Target, a CENP-V/GFA domain-containing protein from Alphaproteobacteria: MNHPGGCLCGAVRFTIAADPLGARMCWCRDCQRIASGSATVNVLFPEEAVSITGDLGLFTMIADSGNTVERGFCKVCGSQIYSRTVTPTGLPMRVRAGTLDNPELCPPTAAIWTESAPSWAPIPEGMPKHPKGPPPV

Starting minibinder: GKLEKKVANEAKKAYKKMSKKEKKRARELVYEAAMNLDDSDSAETIAKVADHMREHMKKAGVDASKLSDKEVQNVIIFLYRYIIIELK

A model of the two together, with the target as the first chain:
């Protein structure tokens, strides 16, 4: 229950004091811009379990839902670290899988927003694909 | 608001009285609702999650019909934190 990670250059580091809740690939256009032509792969953790130190930059947007989403990145090297909903508070934090020291910690089990994915997107064969957000259970 | 807090507290009380099997199902529902809210930027998806949660709360004797979708979102977050985060 201690999962370390950080940015490319080491200026931002984190530790996570909880096991992951799950992981998904997100192919929405915003995520494509963040990931430079791919999906973001997001591993979800309880927000209070994530401790981040270093030269973190923040970018905040208001989503279509009206929720406010914050994206954290390294100010020195630009590595994208996380996104989280800050209004409302209390939802899980989405840590970018590639920033974990162990990238095998929680493999993604589905791809969401695939209707926005380009025709050449490398989505694993057999992975459940949702054109938009995942359906309610 | 005061109504959403009342509904959240009623749902908490209903959960405490559930059988082991019912608690397992409620945990699964709350977990997936929170995951879907976290992954969604769209008002349409939030509305669908909220309607689904209203239906399940109704089955548990909790009336959430007067809450807005945004207020139901807050109830889901409360239950996620109580049931999933605090009650391991």
């Amino acid at each position: 229950m201690n999962h370390p990670g950080g940015c490319l250059c080491g200026a931002v580091r984190f530790t996570i004091a909880a096991d992951p809740l799950g992981a998904r690939m997100c192919w929405c256009r915003d995520c494509q811009r963040i990931a430079s032509g791919s999906a973001t792969v997001n591993v979800l953790f309880p927000e209070e379990a994530v401790s981040i130190t270093g030269d973190l930059g923040l970018f905040t947007m208001i989503a279509d839902s009206g929720n406010t989403v914050e994206r954290g990145f390294c100010k020195v090297c630009g590595s994208q670290i996380y996104s989280r909903t800050v209004t409302p508070t209390g939802l899980p934090m989405r840590v970018r899988a590639g920033t974990l020291d162990n990238p095998e910690l929680c493999p993604p089990t589905a791809a969401i927003w695939t209707e926005s994915a380009p025709s050449w997107a490398p989505i694993p064969e057999g992975m459940p694909k949702h054109p938009k957000g995942p359906p309610p259970v | 608001g005061k109504l959403e807090k009342k509904v959240a507290n009623e749902a908490k009380k209903a959960y405490k009285k559930m059988s082991k099997k019912e608690k397992k199902r409620a945990r699964e529902l709350v977990y997936e609702a929170a995951m879907n809210l976290d992954d969604s930027d769209s008002a349409e998806t939030i509305a669908k999650v909220a309607d689904h949660m209203r239906e399940h709360m109704k089955k548990a004797g909790v009336d959430a019909s007067k809450l807005s979708d945004k207020e139901v979102q807050n109830v889901i977050i409360f239950l996620y934190r109580y049931i999933i985060i605090e009650l391991k």

All structures and effects on binding here come from computational prediction, not from measurement.

Step 1 is Arg25Pro+Ile77Gln. Binder Arg25, on helix 2, only grazes target Val137, while Ile77, on helix 4, rests against the target loop carrying Pro88, Gly90 and Leu91. With these replacements, the predicted affinity falls sharply, and the starting design remains the parent sequence. The variant cannot be placed reliably on the target. Proline can disrupt a helix, and glutamine puts a polar amide against a nonpolar patch, so either could be responsible.

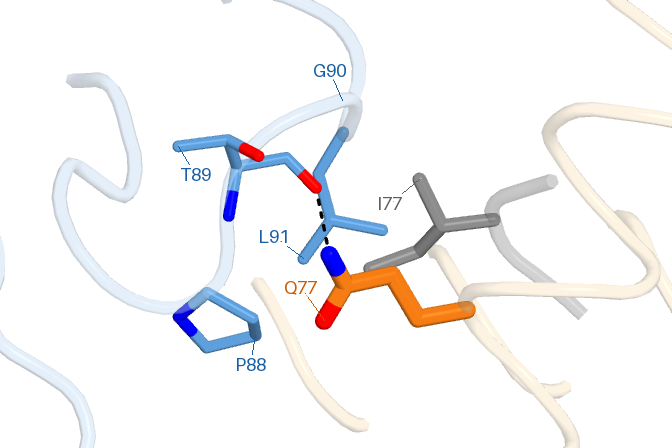
Ile77Gln beside target Pro88, Gly90 and Leu91, with the old side chain in gray, the new one in orange and target residues in blue. In every panel, a dashed line is a polar contact in that particular model; only those that persist from model to model count as bonds in the text.

Step 2 looks at Ile77Trp, a single replacement of the isoleucine that meets target Pro88, Gly90 and Leu91. Predicted call: greatly reduces binding. The parent sequence stays. No dependable bound structure emerges, but a plausible reading is that the indole, although hydrophobic, is too large for the space between helix 4 and the target loop.

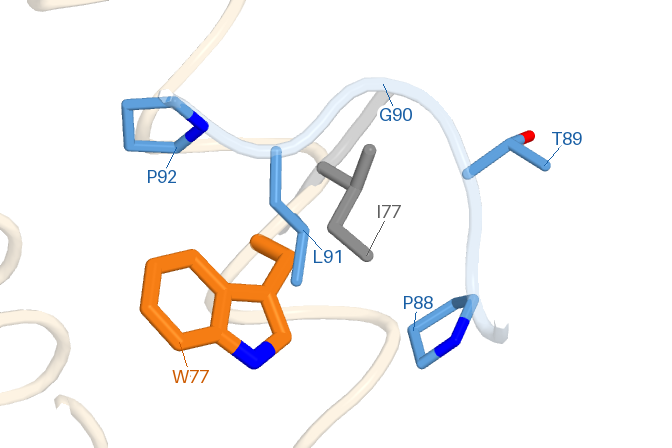
Ile77Trp against the target loop from Pro88 to Pro92.

Step 3 combines Asp41Tyr+Ile77Gly. Binder Asp41, in the loop after helix 2, touches target Ala63, makes backbone hydrogen bonds with target Asp64 and Ser65, and lies near the like charge of target Asp30. Ile77 faces the target's Pro88 loop. The variant's modelled grip is far looser than before, and it is dropped. Its position on the target is uncertain. Glycine removes a nonpolar side chain and tends to destabilize helices, though the bulky tyrosine may also contribute.

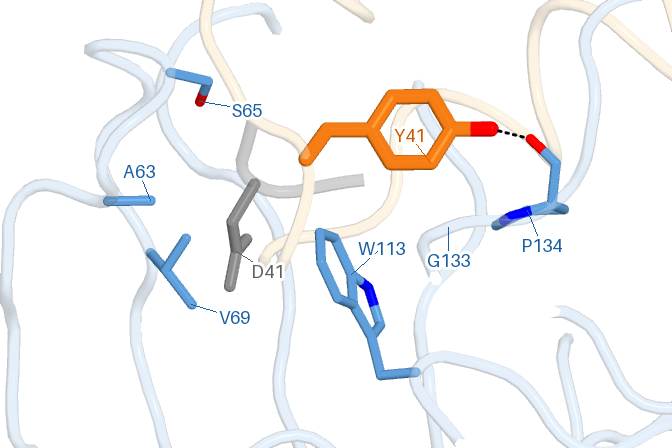
Asp41Tyr with target Ala63, Ser65, Val69 and Trp113 around it.

Step 4 makes Ala43Leu+His56Leu, both on helix 3. The backbone of Ala43 hydrogen-bonds to target Asp64, and His56 brushes target Val137. The pair leaves the predicted hold about as it was, so the parent sequence is kept. Leu43 leans on target Ser65, while Leu56 finds no lasting partner. Elsewhere, binder Asp38 trades contact with target Leu44 for a hydrogen bond to target Thr85, and binder Tyr80 reaches target Leu91. The leucines probably bury too little surface to matter.

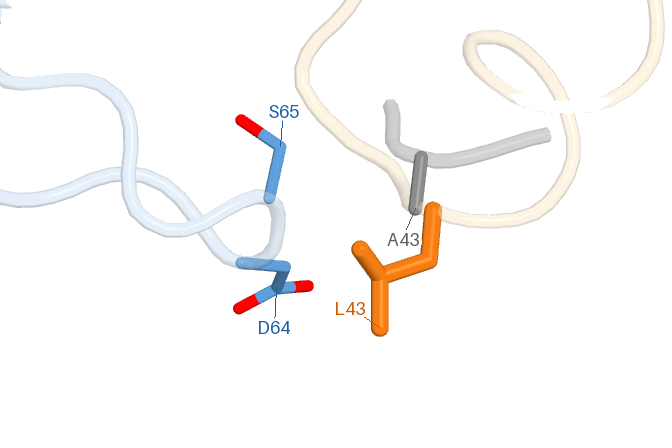
Ala43Leu next to target Asp64 and Ser65.

Step 5 is Ile77Tyr, again at the binder residue covering target Pro88, Gly90 and Leu91. With tyrosine here, the computed affinity drops steeply, and isoleucine stays. There is no trustworthy complex to inspect. Taken with the tryptophan result, this suggests that the target loop accommodates a compact aliphatic side chain much better than a broad aromatic ring.

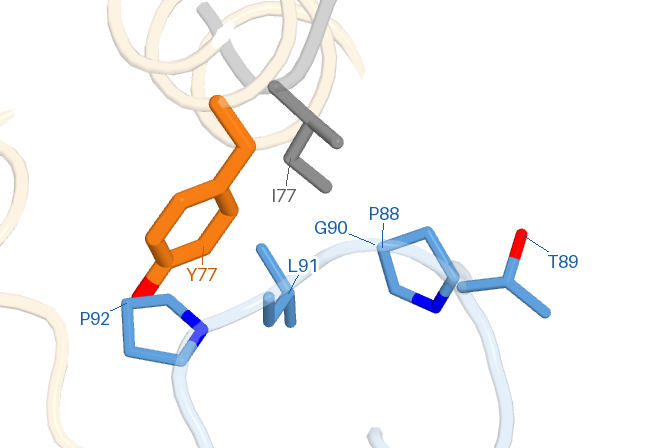
Ile77Tyr facing target Pro88, Gly90, Leu91 and Pro92.

Step 6 looks at Asp39Asn, at the end of helix 2. The aspartate forms a salt bridge with target Arg24 and touches target Ile112 and Pro134. Predicted call: does little or nothing to binding. The parent sequence is unchanged. Asn39 keeps only the Ile112 contact, so the salt bridge seems dispensable, perhaps because binder Glu32 also pairs with that arginine.

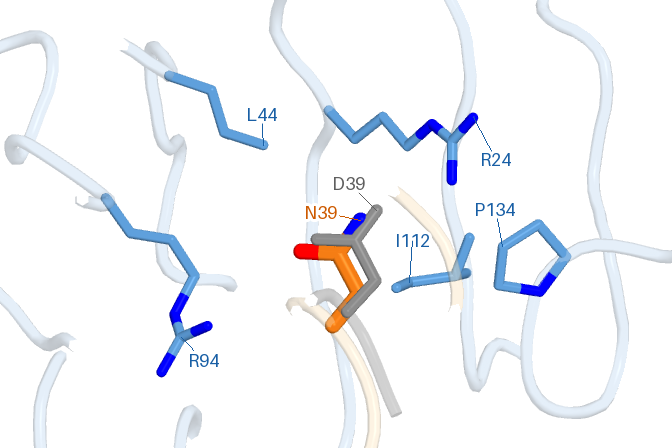
Asp39Asn among target Arg24, Arg94, Ile112 and Pro134.

Step 7 is Tyr31Leu, on helix 2. The tyrosine lies against target Leu21 and hydrogen-bonds to its backbone. The variant's predicted grip is far tighter than before, and it becomes the parent sequence. Leu31 keeps the Leu21 contact without the hydrogen bond. Binder Asp38 gains a bond to target Thr85 and binder Tyr80 meets target Leu91, but both shifts also appear in step 4 without benefit. Leucine may fit its nonpolar neighbour more easily and favor the helix, although the contacts alone do not explain so large a gain.

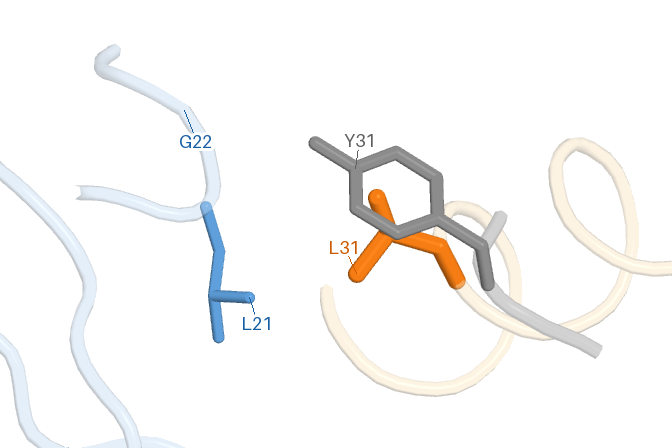
Tyr31Leu beside target Leu21 and Gly22.

Step 8 makes Glu32Leu+His52Val. Glu32, on helix 2, pairs with target Arg24 and touches target Val137. His52, on helix 3, meets target Pro136 and hydrogen-bonds to the Val137 backbone. The replacements leave the computed hold much as it is in the parent sequence, and neither is kept. Both new side chains touch Val137, and Val52 and binder Lys48 meet Pro136. Nonpolar contact with the target's tail may offset the lost polar interactions.

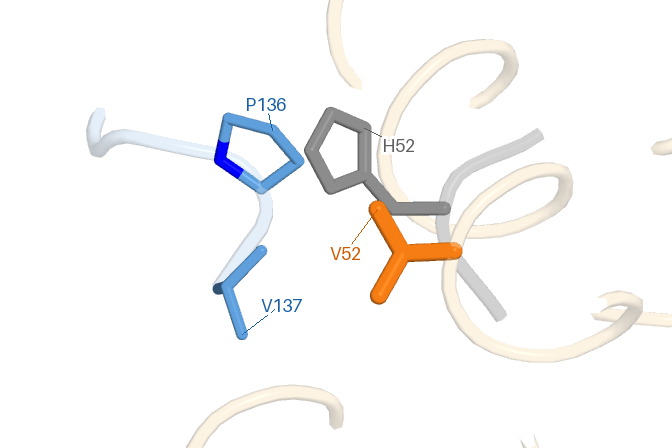
His52Val alongside target Pro136 and Val137.

Step 9 is Asp39Ile. In the current parent sequence, this aspartate touches target Ile112. With isoleucine in its place, the predicted affinity falls, and Asp39 stays. Ile39 reaches target Arg24 and Pro134 as well as Ile112, but binder Glu32 loses its salt bridge to Arg24 and binder Asp38 loses its bond to target Thr85. Since asparagine is tolerated, the likely trouble is a branched, nonpolar group unsettling the polar network nearby.

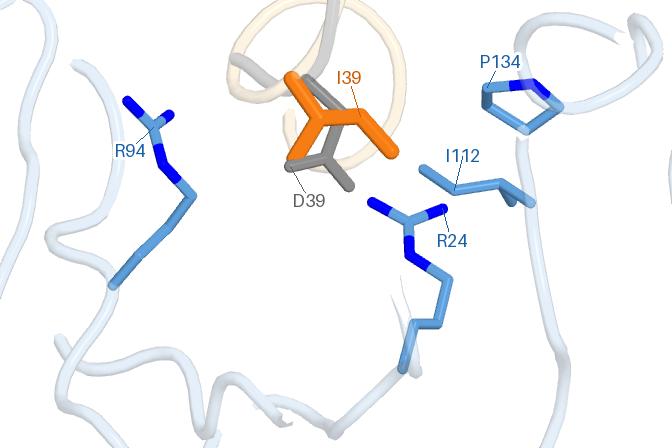
Asp39Ile with target Arg24, Arg94, Ile112 and Pro134.

Step 10 looks at Thr45Met, on helix 3, where the threonine just skims target Pro134. Predicted call: no appreciable effect on binding. Threonine is retained. Met45 extends to target Gly133, and binder Lys48 picks up target Pro136. These contacts along the target's tail are probably too exposed to add much.

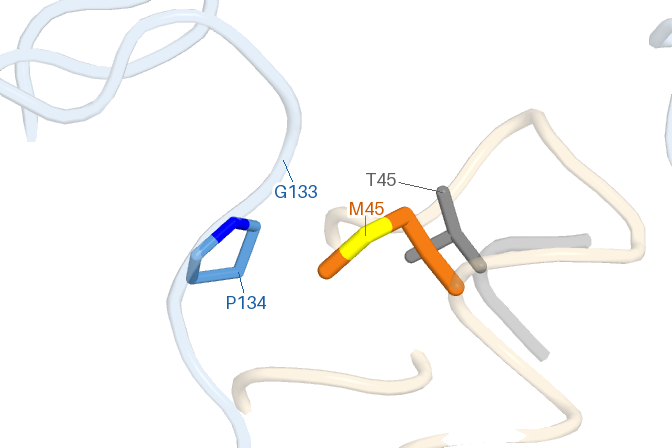
Thr45Met near target Gly133 and Pro134.

Step 11 is Asp38Gln, on helix 2. The aspartate hydrogen-bonds to target Thr85, touches target Leu91 and Pro92, and engages target Arg94 through a salt bridge and a backbone hydrogen bond. The variant's modelled grip is hardly tighter or looser than before, so the parent sequence stands. Gln38 keeps the Thr85 bond and sits against target Leu44, Pro92 and Arg94. The salt bridge is gone, which suggests that a negative charge here brings little net benefit.

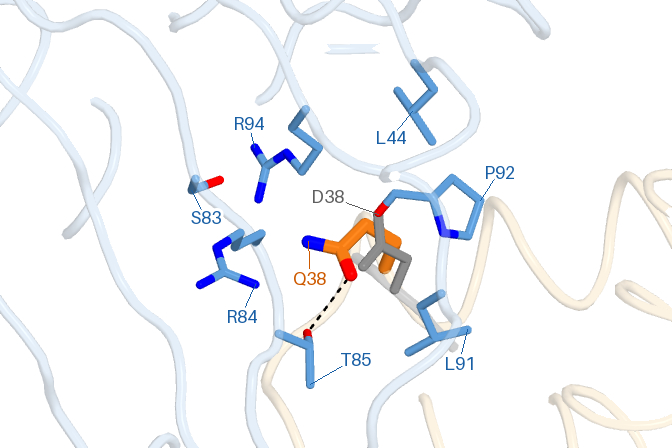
Asp38Gln surrounded by target Leu44, Thr85, Pro92 and Arg94.

Step 12 combines Asn36Val+Tyr80Glu. Asn36, on helix 2, hydrogen-bonds to target Arg24 and the backbone of target Pro135, and touches target Pro134. Tyr80, on helix 4, covers target Leu21, Leu91 and Pro92. The pair leaves the expected hold far looser than that of the parent sequence and is discarded. No convincing bound arrangement remains. Valine cannot make the amide's hydrogen bonds, and glutamate brings a charge to a hydrophobic patch, but their shares of the loss cannot be separated.

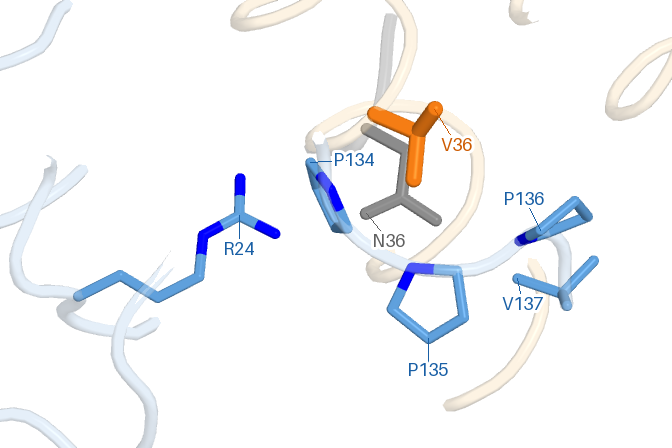
Asn36Val beside target Arg24 and the stretch from Pro134 to Val137.

Step 13 is Asn9Lys, on helix 1, where the asparagine has no persistent contact with the target. With lysine, the predicted affinity stays about where it was, and the parent sequence carries on. Lys9 has no regular partner on the target either, as expected for a position away from the interface.

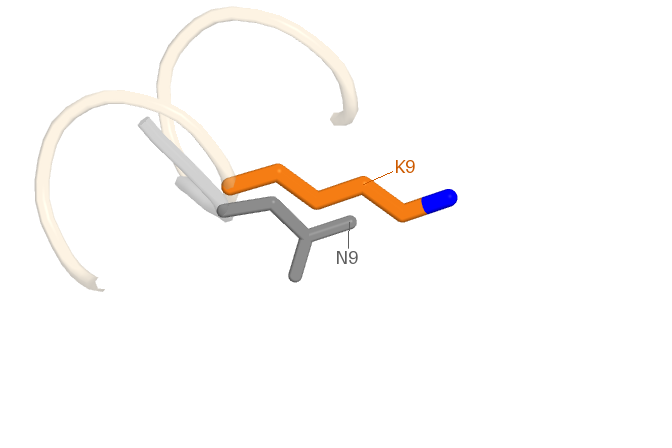
Asn9Lys, with no target residue close enough to be drawn.

Step 14 looks at Leu29Ile+Asp41Asn. Leu29, on helix 2, touches target Val137. Asp41 meets target Ala63 and bonds backbone to backbone with target Asp64 and Ser65, still close to target Asp30. Predicted call: enhances binding. Both replacements enter the parent sequence. Ile29 makes only light contact with Val137. Asn41 keeps a backbone bond to Ser65, hydrogen-bonds to target Asn67 and Thr85 and touches target Val69, while binder Ala43 settles against Asp64 and Ser65. A neutral amide plausibly relieves charge repulsion and supplies a hydrogen-bond donor, though this step does not isolate it from Ile29.

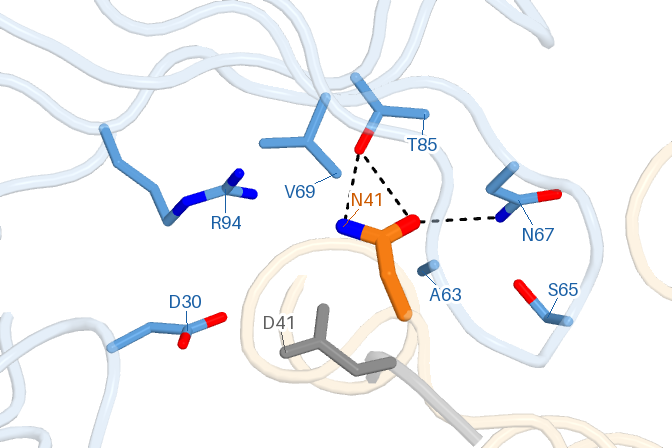
Asp41Asn among target Asp30, Ser65, Asn67, Val69 and Thr85.

Step 15 is Asn41Thr, replacing the loop residue that now bonds to target Ser65, Asn67 and Thr85. The variant's computed grip is looser than before, so Asn41 stays. Thr41 only skirts target Ala63, Asp64 and Ser65, and binder Ala43 no longer nestles against the last two. Threonine is also neutral and polar, so removing the charge is apparently not the whole story: the amide's reach and hydrogen bonds seem to matter.

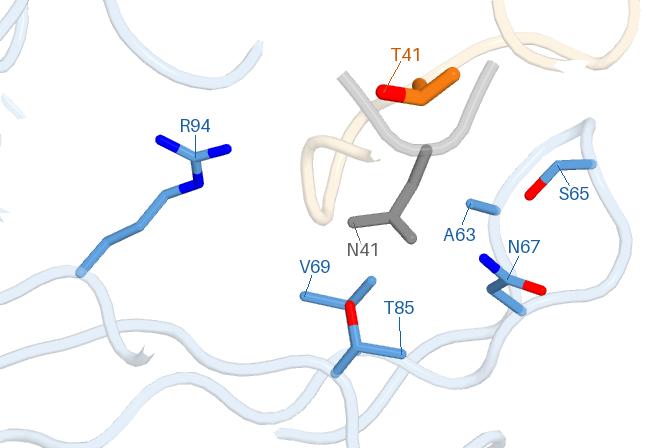
Asn41Thr with target Ser65, Asn67, Val69 and Thr85.

Step 16 makes Asp38Ala, at the aspartate that bonds to target Thr85 and Arg94 and touches target Leu91 and Pro92. The replacement leaves the predicted hold tighter than that of the parent sequence and is carried forward. Ala38 touches only Pro92. Binder Ala34 joins it there, and binder Asp39 forms a salt bridge with Arg94 while leaving target Pro134. A small, helix-favoring residue may avoid the cost of burying a polar group while its neighbour takes over the charge pairing.

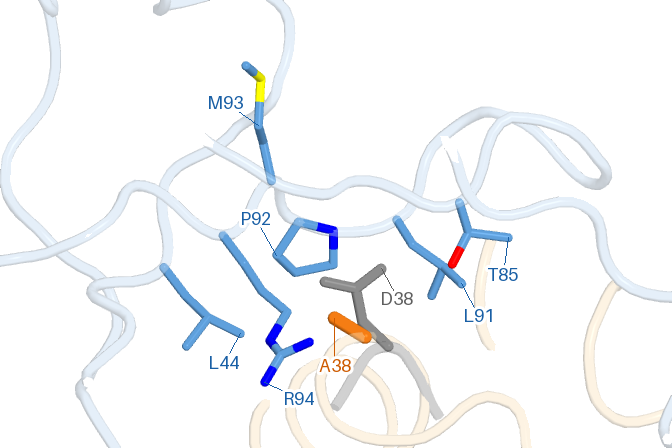
Asp38Ala facing target Leu44, Thr85, Pro92 and Arg94.

Step 17 combines Ala38Lys+Asn41Ser. Ala38 rests on target Pro92, and Asn41 bonds to target Ser65, Asn67 and Thr85. With both replaced, the modelled affinity falls a long way, and the parent sequence is retained. Lys38 stretches across target Leu44, Arg84, Pro92 and Arg94 and hydrogen-bonds to target Ser83. Ser41 makes only backbone bonds, to target Asp64 and Ser65. A long, positive side chain near arginines and the loss of the amide's bonds could each be costly.

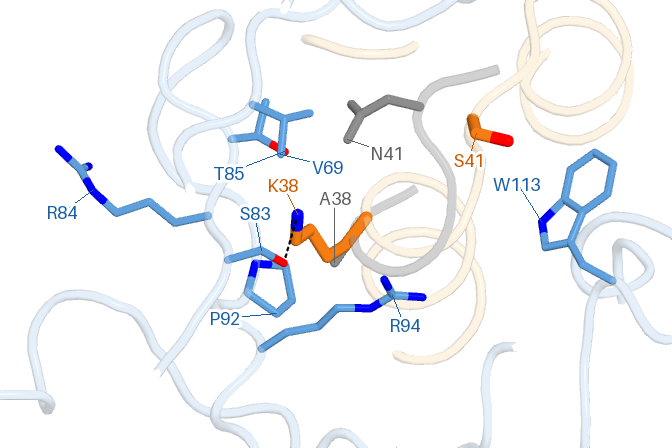
Ala38Lys+Asn41Ser with target Val69, Ser83, Arg84, Thr85, Pro92 and Arg94.

Step 18 looks at Ala38Ile, replacing the alanine that sits against target Pro92. Predicted call: strongly reduces binding. Alanine stays. Ile38 touches target Leu44, Arg84, Thr85, Pro92 and Arg94, and binder Ser40 gains a hydrogen bond to target Trp113. However, binder Asn41 loses its bond to Thr85 and its close fit against target Asn67. The branched side chain probably pushes the neighbouring binder loop out of position, at a cost the added contacts do not repay.

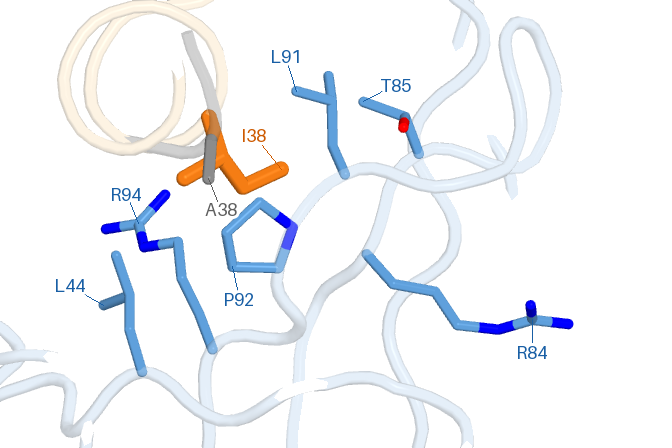
Ala38Ile among target Leu44, Arg84, Thr85, Pro92 and Arg94.

The best design of the series is the step 16 variant, Leu29Ile+Tyr31Leu+Asp38Ala+Asp41Asn. It is predicted to bind far better than the starting design, and its interface is modelled with confidence.

Final sequence: GKLEKKVANEAKKAYKKMSKKEKKRAREIVLEAAMNLADSNSAETIAKVADHMREHMKKAGVDASKLSDKEVQNVIIFLYRYIIIELK

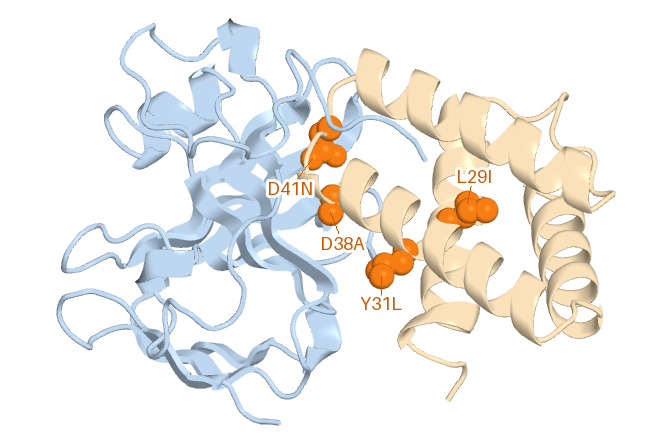
The whole final complex, with the target in pale blue, the binder in pale orange and the side chains that differ from the start as orange spheres.

For this target, the predictions favor well-fitted nonpolar side chains on binder helices 2 and 4. Position 31 does much better with leucine than tyrosine against target Leu21, and binder Met35 extends that patch to target Leu44. Position 77 favors isoleucine against target Pro88, Gly90 and Leu91. Aromatic rings there fare very poorly, as do the paired replacements that include glutamine or glycine. Binder Tyr80, over target Leu21 and Pro92, and binder Asn36, bonded to target Arg24 and Pro135, look worth preserving, though they are only tested together.

Around the end of helix 2, the predictions favor a small residue followed by polar ones. Alanine suits position 38, facing target Pro92, where isoleucine and probably lysine are best avoided. Position 39, near target Arg24 and Arg94, accepts aspartate or asparagine but does worse with isoleucine. Position 41 favors asparagine, which reaches target Asn67 and Thr85 without placing a negative charge near target Asp30. The replacements tried at binder positions 9, 32, 43, 45, 52 and 56 change predicted binding little, and extra contacts are not favored when they come at the expense of the hydrogen bonds around the binder loop.